The target was a DUF3293 domain-containing protein from Pseudomonadota. Its binding site brought together a loop near the N terminus, one face of the following helix, and a strand leading to the C terminus.

Target sequence: MLAQTAIPAETIEAYLKTDYRFGQGTDLITLHINTRSEALSQLYTSSGYTCGAFITTYNPCGQAQSLATNEAAHARLREKLNTLSPRVIEGAGADPSRNWPEEKSFFALGIDLETAKSLSICYKQNAIVWVGADAVPKLILLR

Starting binder, a helical minibinder of 71 residues: SRAEELLDELERFIKDNPKYGDAARQVAEMMKAAAKAGDKEKVAIYLKVLRVQFEDDPEMRRYLDAIRRSL

Predicted complex (target, then binder):
């Protein structure tokens, strides 16, 4: 029902300009759609993996939910990702214009694209960000 | 114009093929609106979104490549 509405143009624009952050302190990596990340390329080299996905469960279908609901879904996603990815790193999507609050997310190192898509469809997300060996983040729309 | 005709054809192609989701239709509509506004930067961004989404879809790629050449 709610998952059947089209993704608003403004939402797609927001995805394209979002800061996709993961890690902490000096290990913080910030990704931008279509911009190569040297930091991620170095992580791939040191870890031996060549792909990863940025995934969230916050606000399924773009519908705002309570913090408690979003946090519970985030914890469940962490458990599931730990069975699918050798290294799950806490992250957040952030609006550089501060028009919306940060959404907790994960960067799942070593997860393949189809697995990331299937999982995120189950969580009713509009999109994921996938990054292959070229370290260039790509927006993947799920509907 | 030729670009507008190709964008209309893309929208029709998406509508006629149920395997394409609402996101494909929405991005195609955004690209057409950007083209009418003369916003070449947004057209290129939206075209890239569809090219990435449908990298392994040769029929969609033919539409997208024709649109790119018309700009």
């Amino acid at each position: 029902m709610l998952a059947q509405t089209a993704i608003p143009a403004e939402t797609i624009e927001a995805y394209l300009k979002t800061d996709y952050r993961f890690g902490q302190g000096t290990d913080l990596i910030t990704l931008h759609i279509n911009t190569r990340s040297e930091a991620l390329s170095q992580l791939y080299t040191s870890s031996g993996y060549t792909c990863g996905a940025f995934i969230t469960t916050y606000n399924p279908c773009g519908q705002a939910q309570s913090l408690a609901t979003n946090e519970a879904a985030h914890a469940r996603l962490r458990e599931k990702l730990n069975t699918l990815s050798p290294r799950v790193i806490e992250g957040a999507g952030a609006d550089p214009s501060r028009n919306w609050p940060e959404e907790k997310s994960f960067f799942a190192l070593g997860i393949d694209l189809e697995t990331a898509k299937s999982l995120s469809i189950c969580y009713k997300q509009n999109a994921i960000v996938w990054v292959g060996a070229d370290a260039v983040p790509k927006l993947i729309l799920l509907r | 114009s030729r670009a507008e005709e190709l964008l209309d054809e893309l929208e029709r192609f998406i509508k006629d093929n149920p395997k394409y989701g609402d996101a494909a239709r929405q991005v195609a509509e955004m690209m057409k609106a950007a083209a009418k506004a003369g916003d070449k930067e947004k057209v290129a961004i939206y075209l890239k979104v569809l090219r990435v989404q449908f990298e392994d879809d040769p029929e969609m790629r033919r539409y997208l490549d024709a649109i790119r050449r018309s700009l």

On the binder's second helix, Ala23 lay against target Leu141 and made a backbone hydrogen bond with target Arg143, while Met30 rested on target Ala9 and Ile12. On its third helix, Ile45, Tyr46 and Val49 gathered around target Leu16, and target Glu13 took a hydrogen bond from Tyr46 and a salt bridge from Lys42. Binder Lys48 and Val52 met target Asn34 and Lys138, respectively, and binder Gln53 touched target Leu141 and hydrogen-bonded to its backbone.

All structures and binding effects described here came from computation rather than experiment. Each step mutated the template, meaning the best design so far, which at first was the starting binder.

The first step changed Gly21 to Asp and Gln26 to Val, and the predicted effect was roughly neutral. Gly21 had only grazed target Arg143, and Gln26 the target's Ile7, Pro8, Ala9 and Ile12. The variant docked differently, with Asp21 in a salt bridge to target Lys124 and Val26 against target Ile121. This arrangement offered no advantage, so the template was kept.

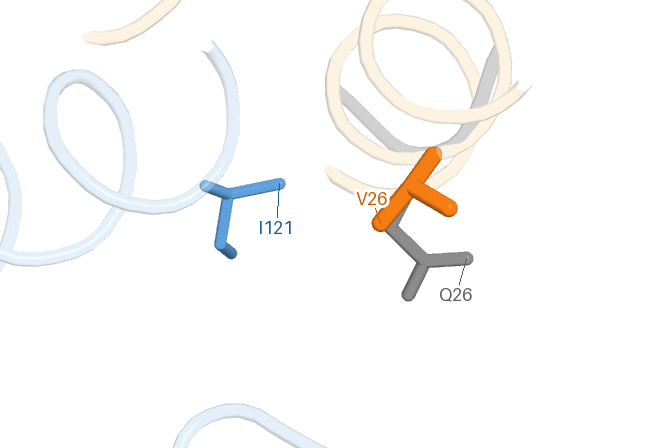
Gln26 to Val near target Ile121, with the old binder laid onto the new pose (old side chain gray, new one orange, target residues blue). Here and below, any dashes link polar atoms that lie close in one sampled model; the discussion ignores those that don't recur across predictions.

Gln26 to Tyr had a strongly negative predicted effect. The binder could no longer be placed reliably on the target, so there were no new contacts to interpret. The ring may have been too bulky for the space beside the target's N-terminal loop.

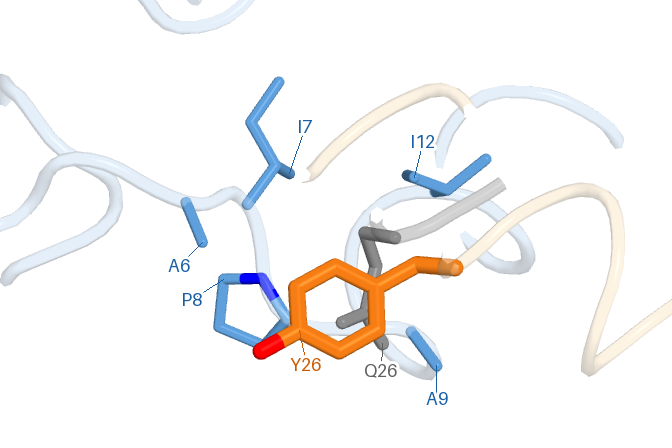
Gln26 to Tyr beside target Ala6 through Ala9 and Ile12.

The next step combined Asp22 to Leu, Gln26 to Ile, Val52 to Thr and Gln53 to Glu, with a large negative predicted effect. No dependable pose emerged. Glutamate lacks the amide hydrogens that glutamine can donate to a backbone such as that of target Leu141, but any of the four mutations could have contributed.

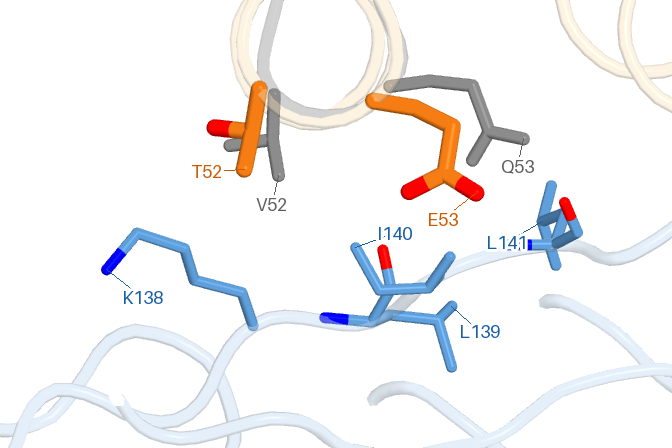
Gln53 to Glu and Val52 to Thr, laid onto the earlier pose near target Lys138 through Leu141.

For Tyr46 to Asn, the predicted effect was negative. Tyrosine had engaged target Glu13 and Leu16, whereas asparagine hydrogen-bonded to target Glu114 and Ser118 in a different pose. It was probably too short to serve both original partners.

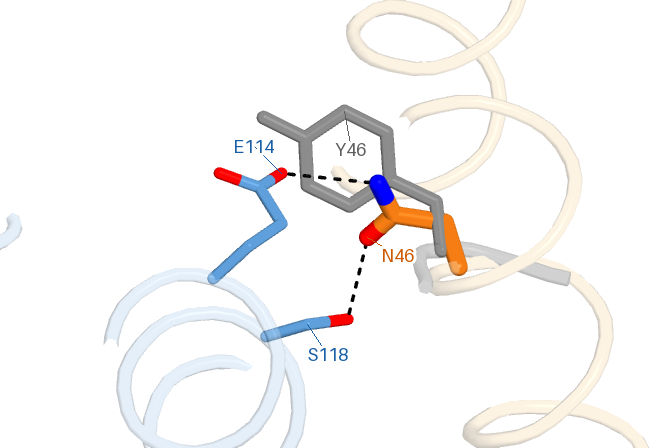
Tyr46 to Asn with target Glu114 and Ser118, the old binder laid onto the new pose.

When Tyr46 was changed to Phe, the predicted effect was strongly negative, and the docking became uncertain. Phenylalanine kept the ring but lacked the hydroxyl, suggesting that the hydrogen bond to target Glu13 helped hold the binder in place.

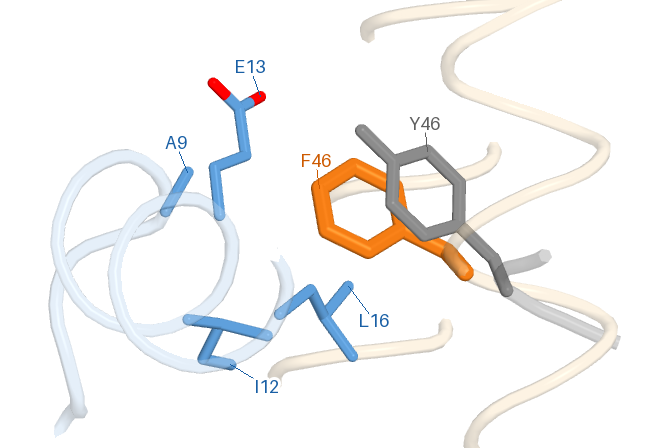
Tyr46 to Phe beside target Ala9, Ile12, Glu13 and Leu16.

Ile14 to Leu, Lys19 to Glu, Ala33 to Glu and Gln53 to Met together had a sharply negative predicted effect, leaving no clear binding mode. Only Gln53 had been in steady contact with the target, and methionine could not reproduce its hydrogen bond. The other mutations might also have disturbed the binder itself.

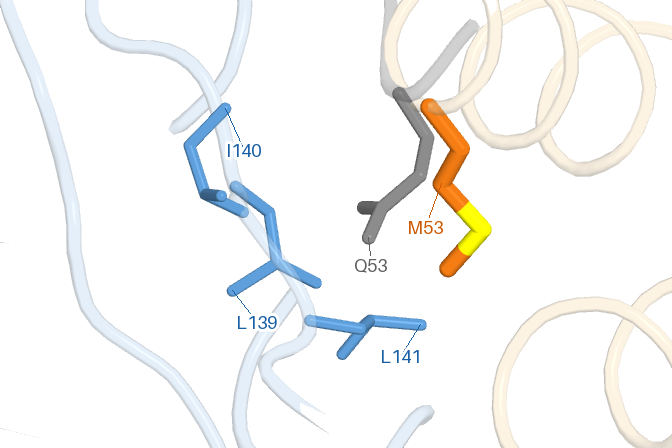
Gln53 to Met, laid onto the earlier pose near target Leu139, Ile140 and Leu141.

Another step made Asp22 to Val, Ala23 to Asp, Tyr46 to Arg and Gln53 to Ser. Its predicted effect was strongly negative, with no trustworthy pose. It put charges where the binder had covered target Leu141 and Leu16, a plausible cost that could not be separated from the other changes.

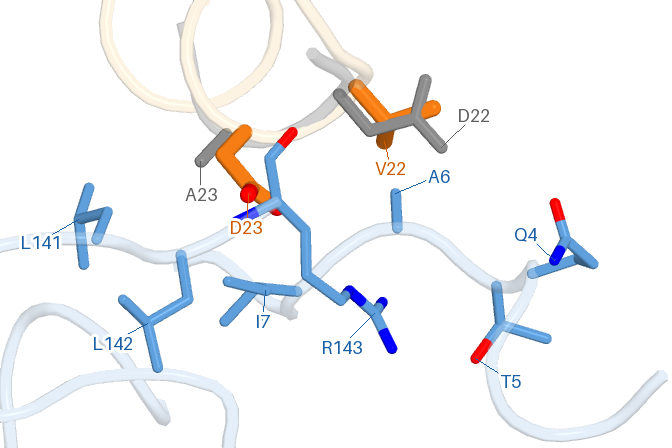
Ala23 to Asp and Asp22 to Val, laid onto the earlier pose near target Gln4 through Ile7 and Leu141 through Arg143.

Pairing Tyr46 to Leu with Gln53 to Arg gave a large negative predicted effect, and the complex was left unresolved. Leucine could not hydrogen-bond to target Glu13, and arginine may have been too long to sit against the target strand.

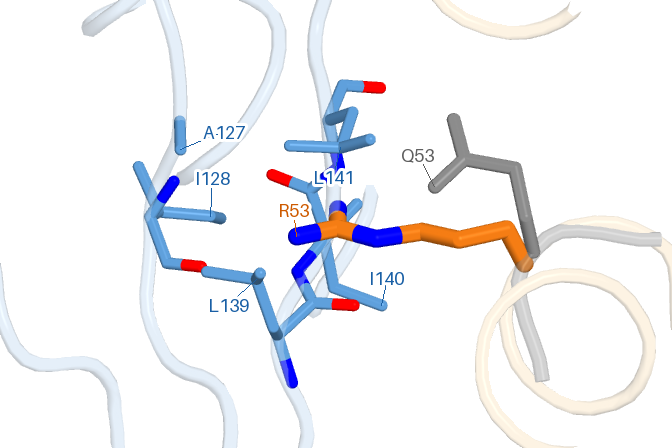
Gln53 to Arg, laid onto the earlier pose near target Ala127, Ile128 and Leu139 through Leu141.

The predicted effect of Met30 to Val alone was strongly negative. The binder found no convincing position. Methionine had reached target Ala9 and Ile12, and the shorter, branched valine probably could not fill that space; it also tends to suit helices less well.

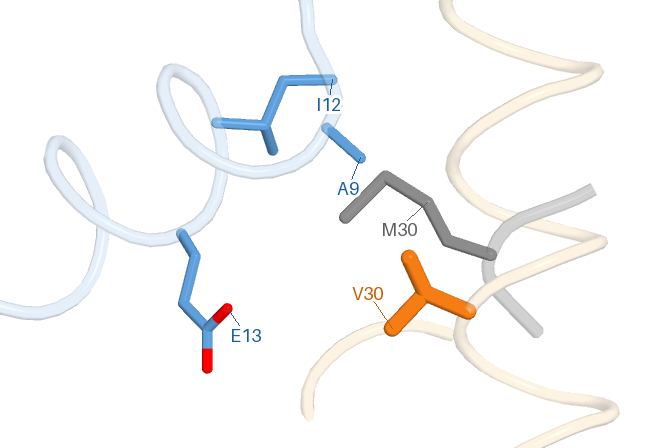
Met30 to Val facing target Ala9, Ile12 and Glu13.

Ala23 to Trp with Lys48 to His had a heavily negative predicted effect and gave no reliable complex. Ala23 had sat close against target Leu141 and Arg143, where tryptophan would plausibly be crowded, although the change beside target Asn34 could also have mattered.

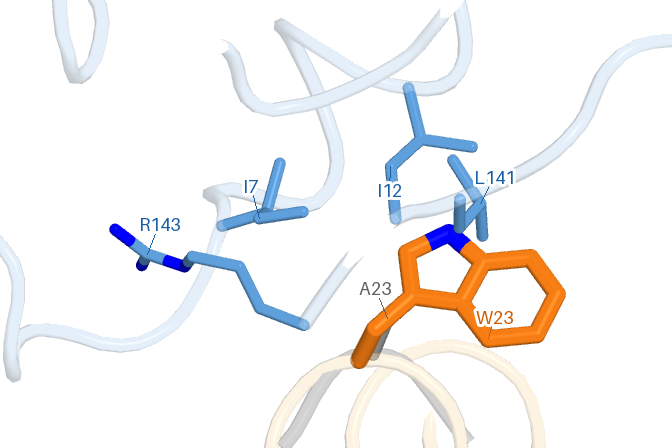
Ala23 to Trp, laid onto the earlier pose among target Ile7, Ile12, Leu141 and Arg143.

Gln53 to Asn had a strongly positive predicted effect. Where glutamine had bonded to the backbone of target Leu141 only, asparagine bonded to the backbones of both Leu139 and Leu141 and nestled against Ile140 and Leu141. The same amide on a shorter arm apparently matched the strand better. Elsewhere, binder Asp22 gained a hydrogen bond to the backbone of target Ile7, Val27 reached target Ile12, and Val49 shifted from target Leu16 to Leu141. This variant replaced the starting binder as the template.

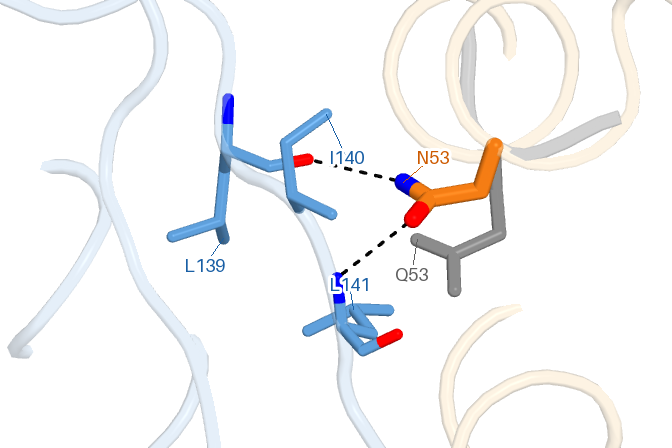
Gln53 to Asn alongside target Leu139, Ile140 and Leu141.

Next came Ala23 to Gly and Lys48 to Asp, whose predicted effect was positive. Binder position 23 traded packing against target Leu141 for a backbone hydrogen bond with Arg143, and position 48 left target Asn34 for a salt bridge with Lys138. Binder Asp22 also exchanged its bond to target Ile7 for a salt bridge with Arg143. Closer backbone approach or better charge pairing could explain the gain, and both mutations entered the template.

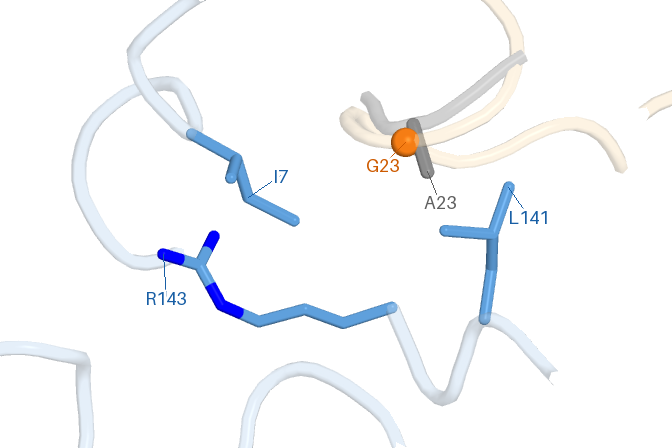
Ala23 to Gly near target Ile7, Leu141 and Arg143.

For Asp22 to Trp, Arg25 to Phe, Gln26 to Met and Asp48 to Leu, the predicted effect was strongly negative. The salt bridges to target Arg143 and Lys138 disappeared, as did the hydrogen bond from Gln26 to the backbone of target Ile7 and the contact of Asn53 with target Ile140. Phe25 found no steady partner. The added hydrophobic bulk seemed a poor exchange for those polar links.

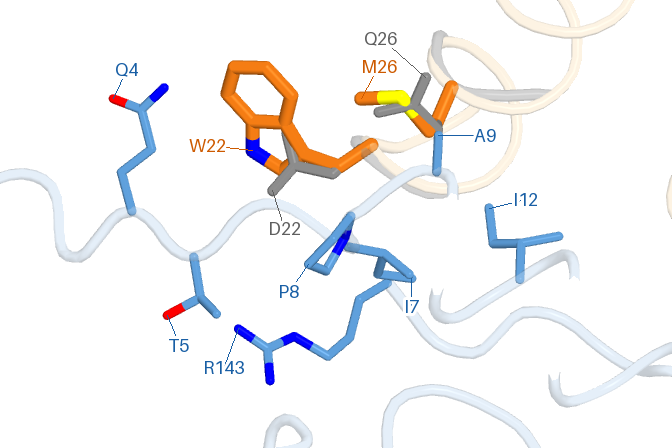
Asp22 to Trp and Gln26 to Met near target residues including Ile7, Pro8, Ala9, Ile12 and Arg143.

Gly21 to Asn with Met30 to Ile produced a large negative predicted effect. Isoleucine kept target Ala9 but lost methionine's contacts with Ile12 and Glu13. Binder Asn21 leaned on target Arg143, while Asp22 lost its salt bridge there and Gln26 came away from target Pro8 and Ala9. Either mutation could have been responsible.

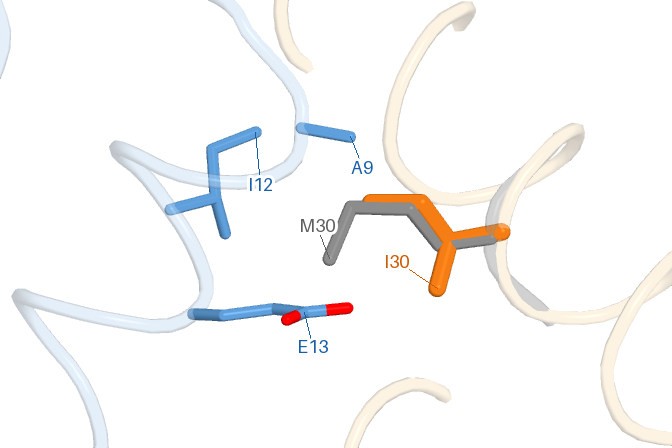
Met30 to Ile facing target Ala9, Ile12 and Glu13.

On changing Ala24 to Ile, the predicted effect was negative. Isoleucine pressed against target Leu141, which alanine had only brushed, but binder Asp48 lost its salt bridge to target Lys138 and Asn53 lost touch with target Ile140. The extra bulk may have nudged the third helix off the strand.

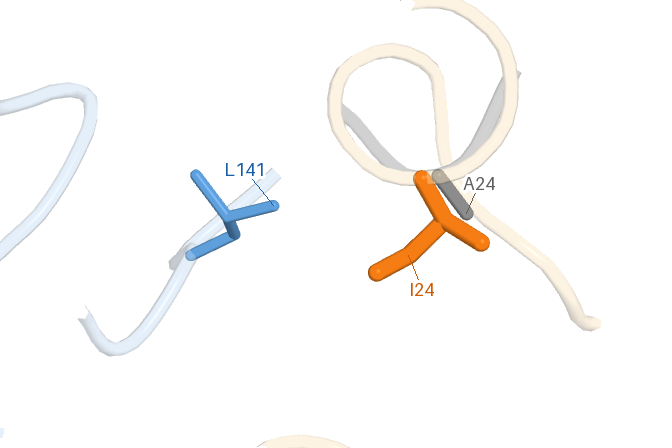
Ala24 to Ile beside target Leu141.

Gly21 to Ala and Met30 to Leu together had a strongly negative predicted effect. Leucine retained all of methionine's partners, so its contacts did not explain the result. Ala21 settled against target Arg143, and again Asp22 lost its salt bridge and Gln26 its hold on target Pro8 and Ala9. The repetition cast suspicion on binder position 21, though neither step isolated it.

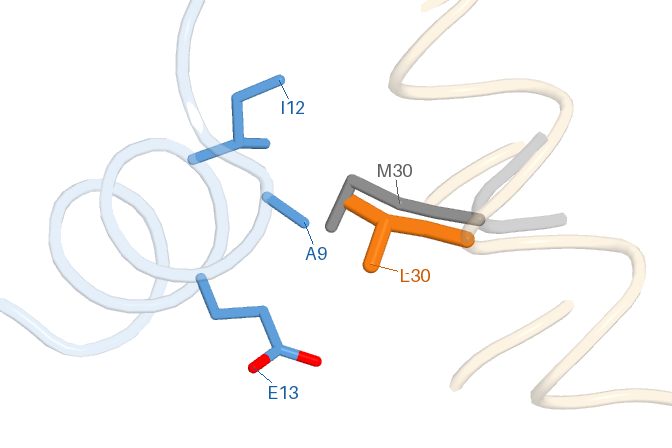
Met30 to Leu facing target Ala9, Ile12 and Glu13.

A step with Lys19 to Glu, Lys36 to Glu, Ile45 to Glu and Asp48 to Gly had a positive predicted effect. The contacts did not readily explain it. Binder positions 19 and 36 had no steady target partners, Glu45 stayed on target Leu16 but approached the like charge of Glu13, and the salt bridges from positions 22 and 48 vanished. In return, Asp22 regained its bond to the backbone of target Ile7, and Val49 regained target Leu16. All four mutations joined the template.

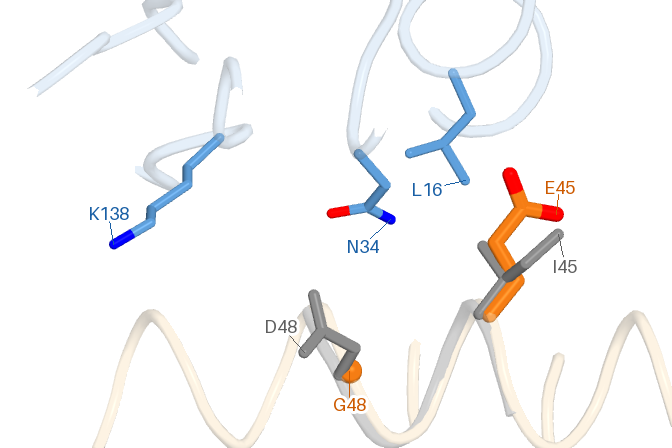
Ile45 to Glu and Asp48 to Gly near target Leu16, Asn34 and Lys138.

With Asp22 to Phe, Ala24 to Leu, Val49 to Leu and Val52 to Ala, the predicted effect was negative. Phe22 spread along the target's N-terminal loop but gave up the hydrogen bond to Ile7. Leu49 swapped target Leu141 for Leu139, while Leu24 and Ala52 kept their predecessors' contacts. Binder Gly23 lost its bond with target Arg143, Glu45 and Tyr46 lifted off target Leu16, and Asp56 neared the like-charged target Glu114. Broader loop coverage apparently did not repay these losses.

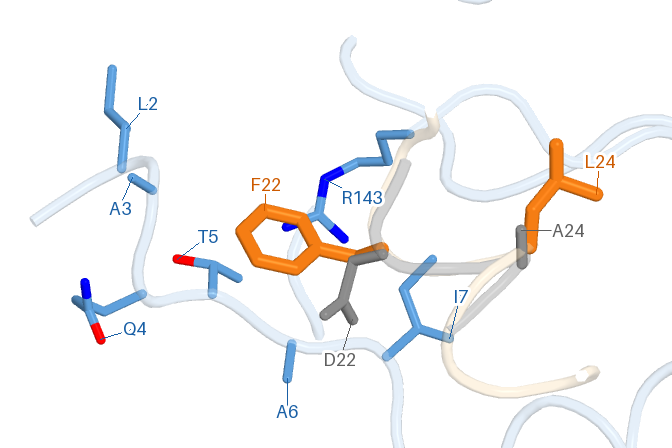
Asp22 to Phe and Ala24 to Leu near target Leu2 through Ile7 and Arg143.

The best design therefore carried Lys19 to Glu, Ala23 to Gly, Lys36 to Glu, Ile45 to Glu, Lys48 to Gly and Gln53 to Asn. Relative to the start, the predicted effect was strongly positive, and the interface was modelled with confidence.

Final sequence: SRAEELLDELERFIKDNPEYGDGARQVAEMMKAAAEAGDKEKVAEYLGVLRVNFEDDPEMRRYLDAIRRSL

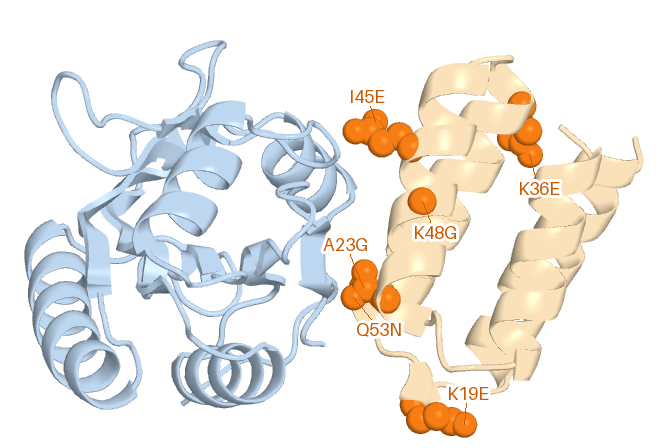
The whole final complex, with the target pale blue, the binder pale orange and side chains that differ from the start as orange spheres.

Against this target, the predictions favored a binder that hydrogen-bonded to exposed backbone while covering nearby hydrophobic residues. The clearest preference was for the short amide of Asn53 against target Leu139 and Leu141, with Val49 and Val52 lying along the same strand. At the target helix, they favored both the ring and hydroxyl of Tyr46 and the long, flexible Met30, accompanied by Val27 on target Ile12 and Lys42 paired with target Glu13. Near target Ile7 and Arg143, they favored polar Asp22 and Gln26 with glycines at binder positions 21 and 23, although most of that evidence came from combined mutations. A salt bridge from position 48 was dispensable. The predictions argued against adding bulk at binder positions 22 to 24 or 26, replacing Met30 or Tyr46, and trading backbone-binding polar groups for hydrophobic ones.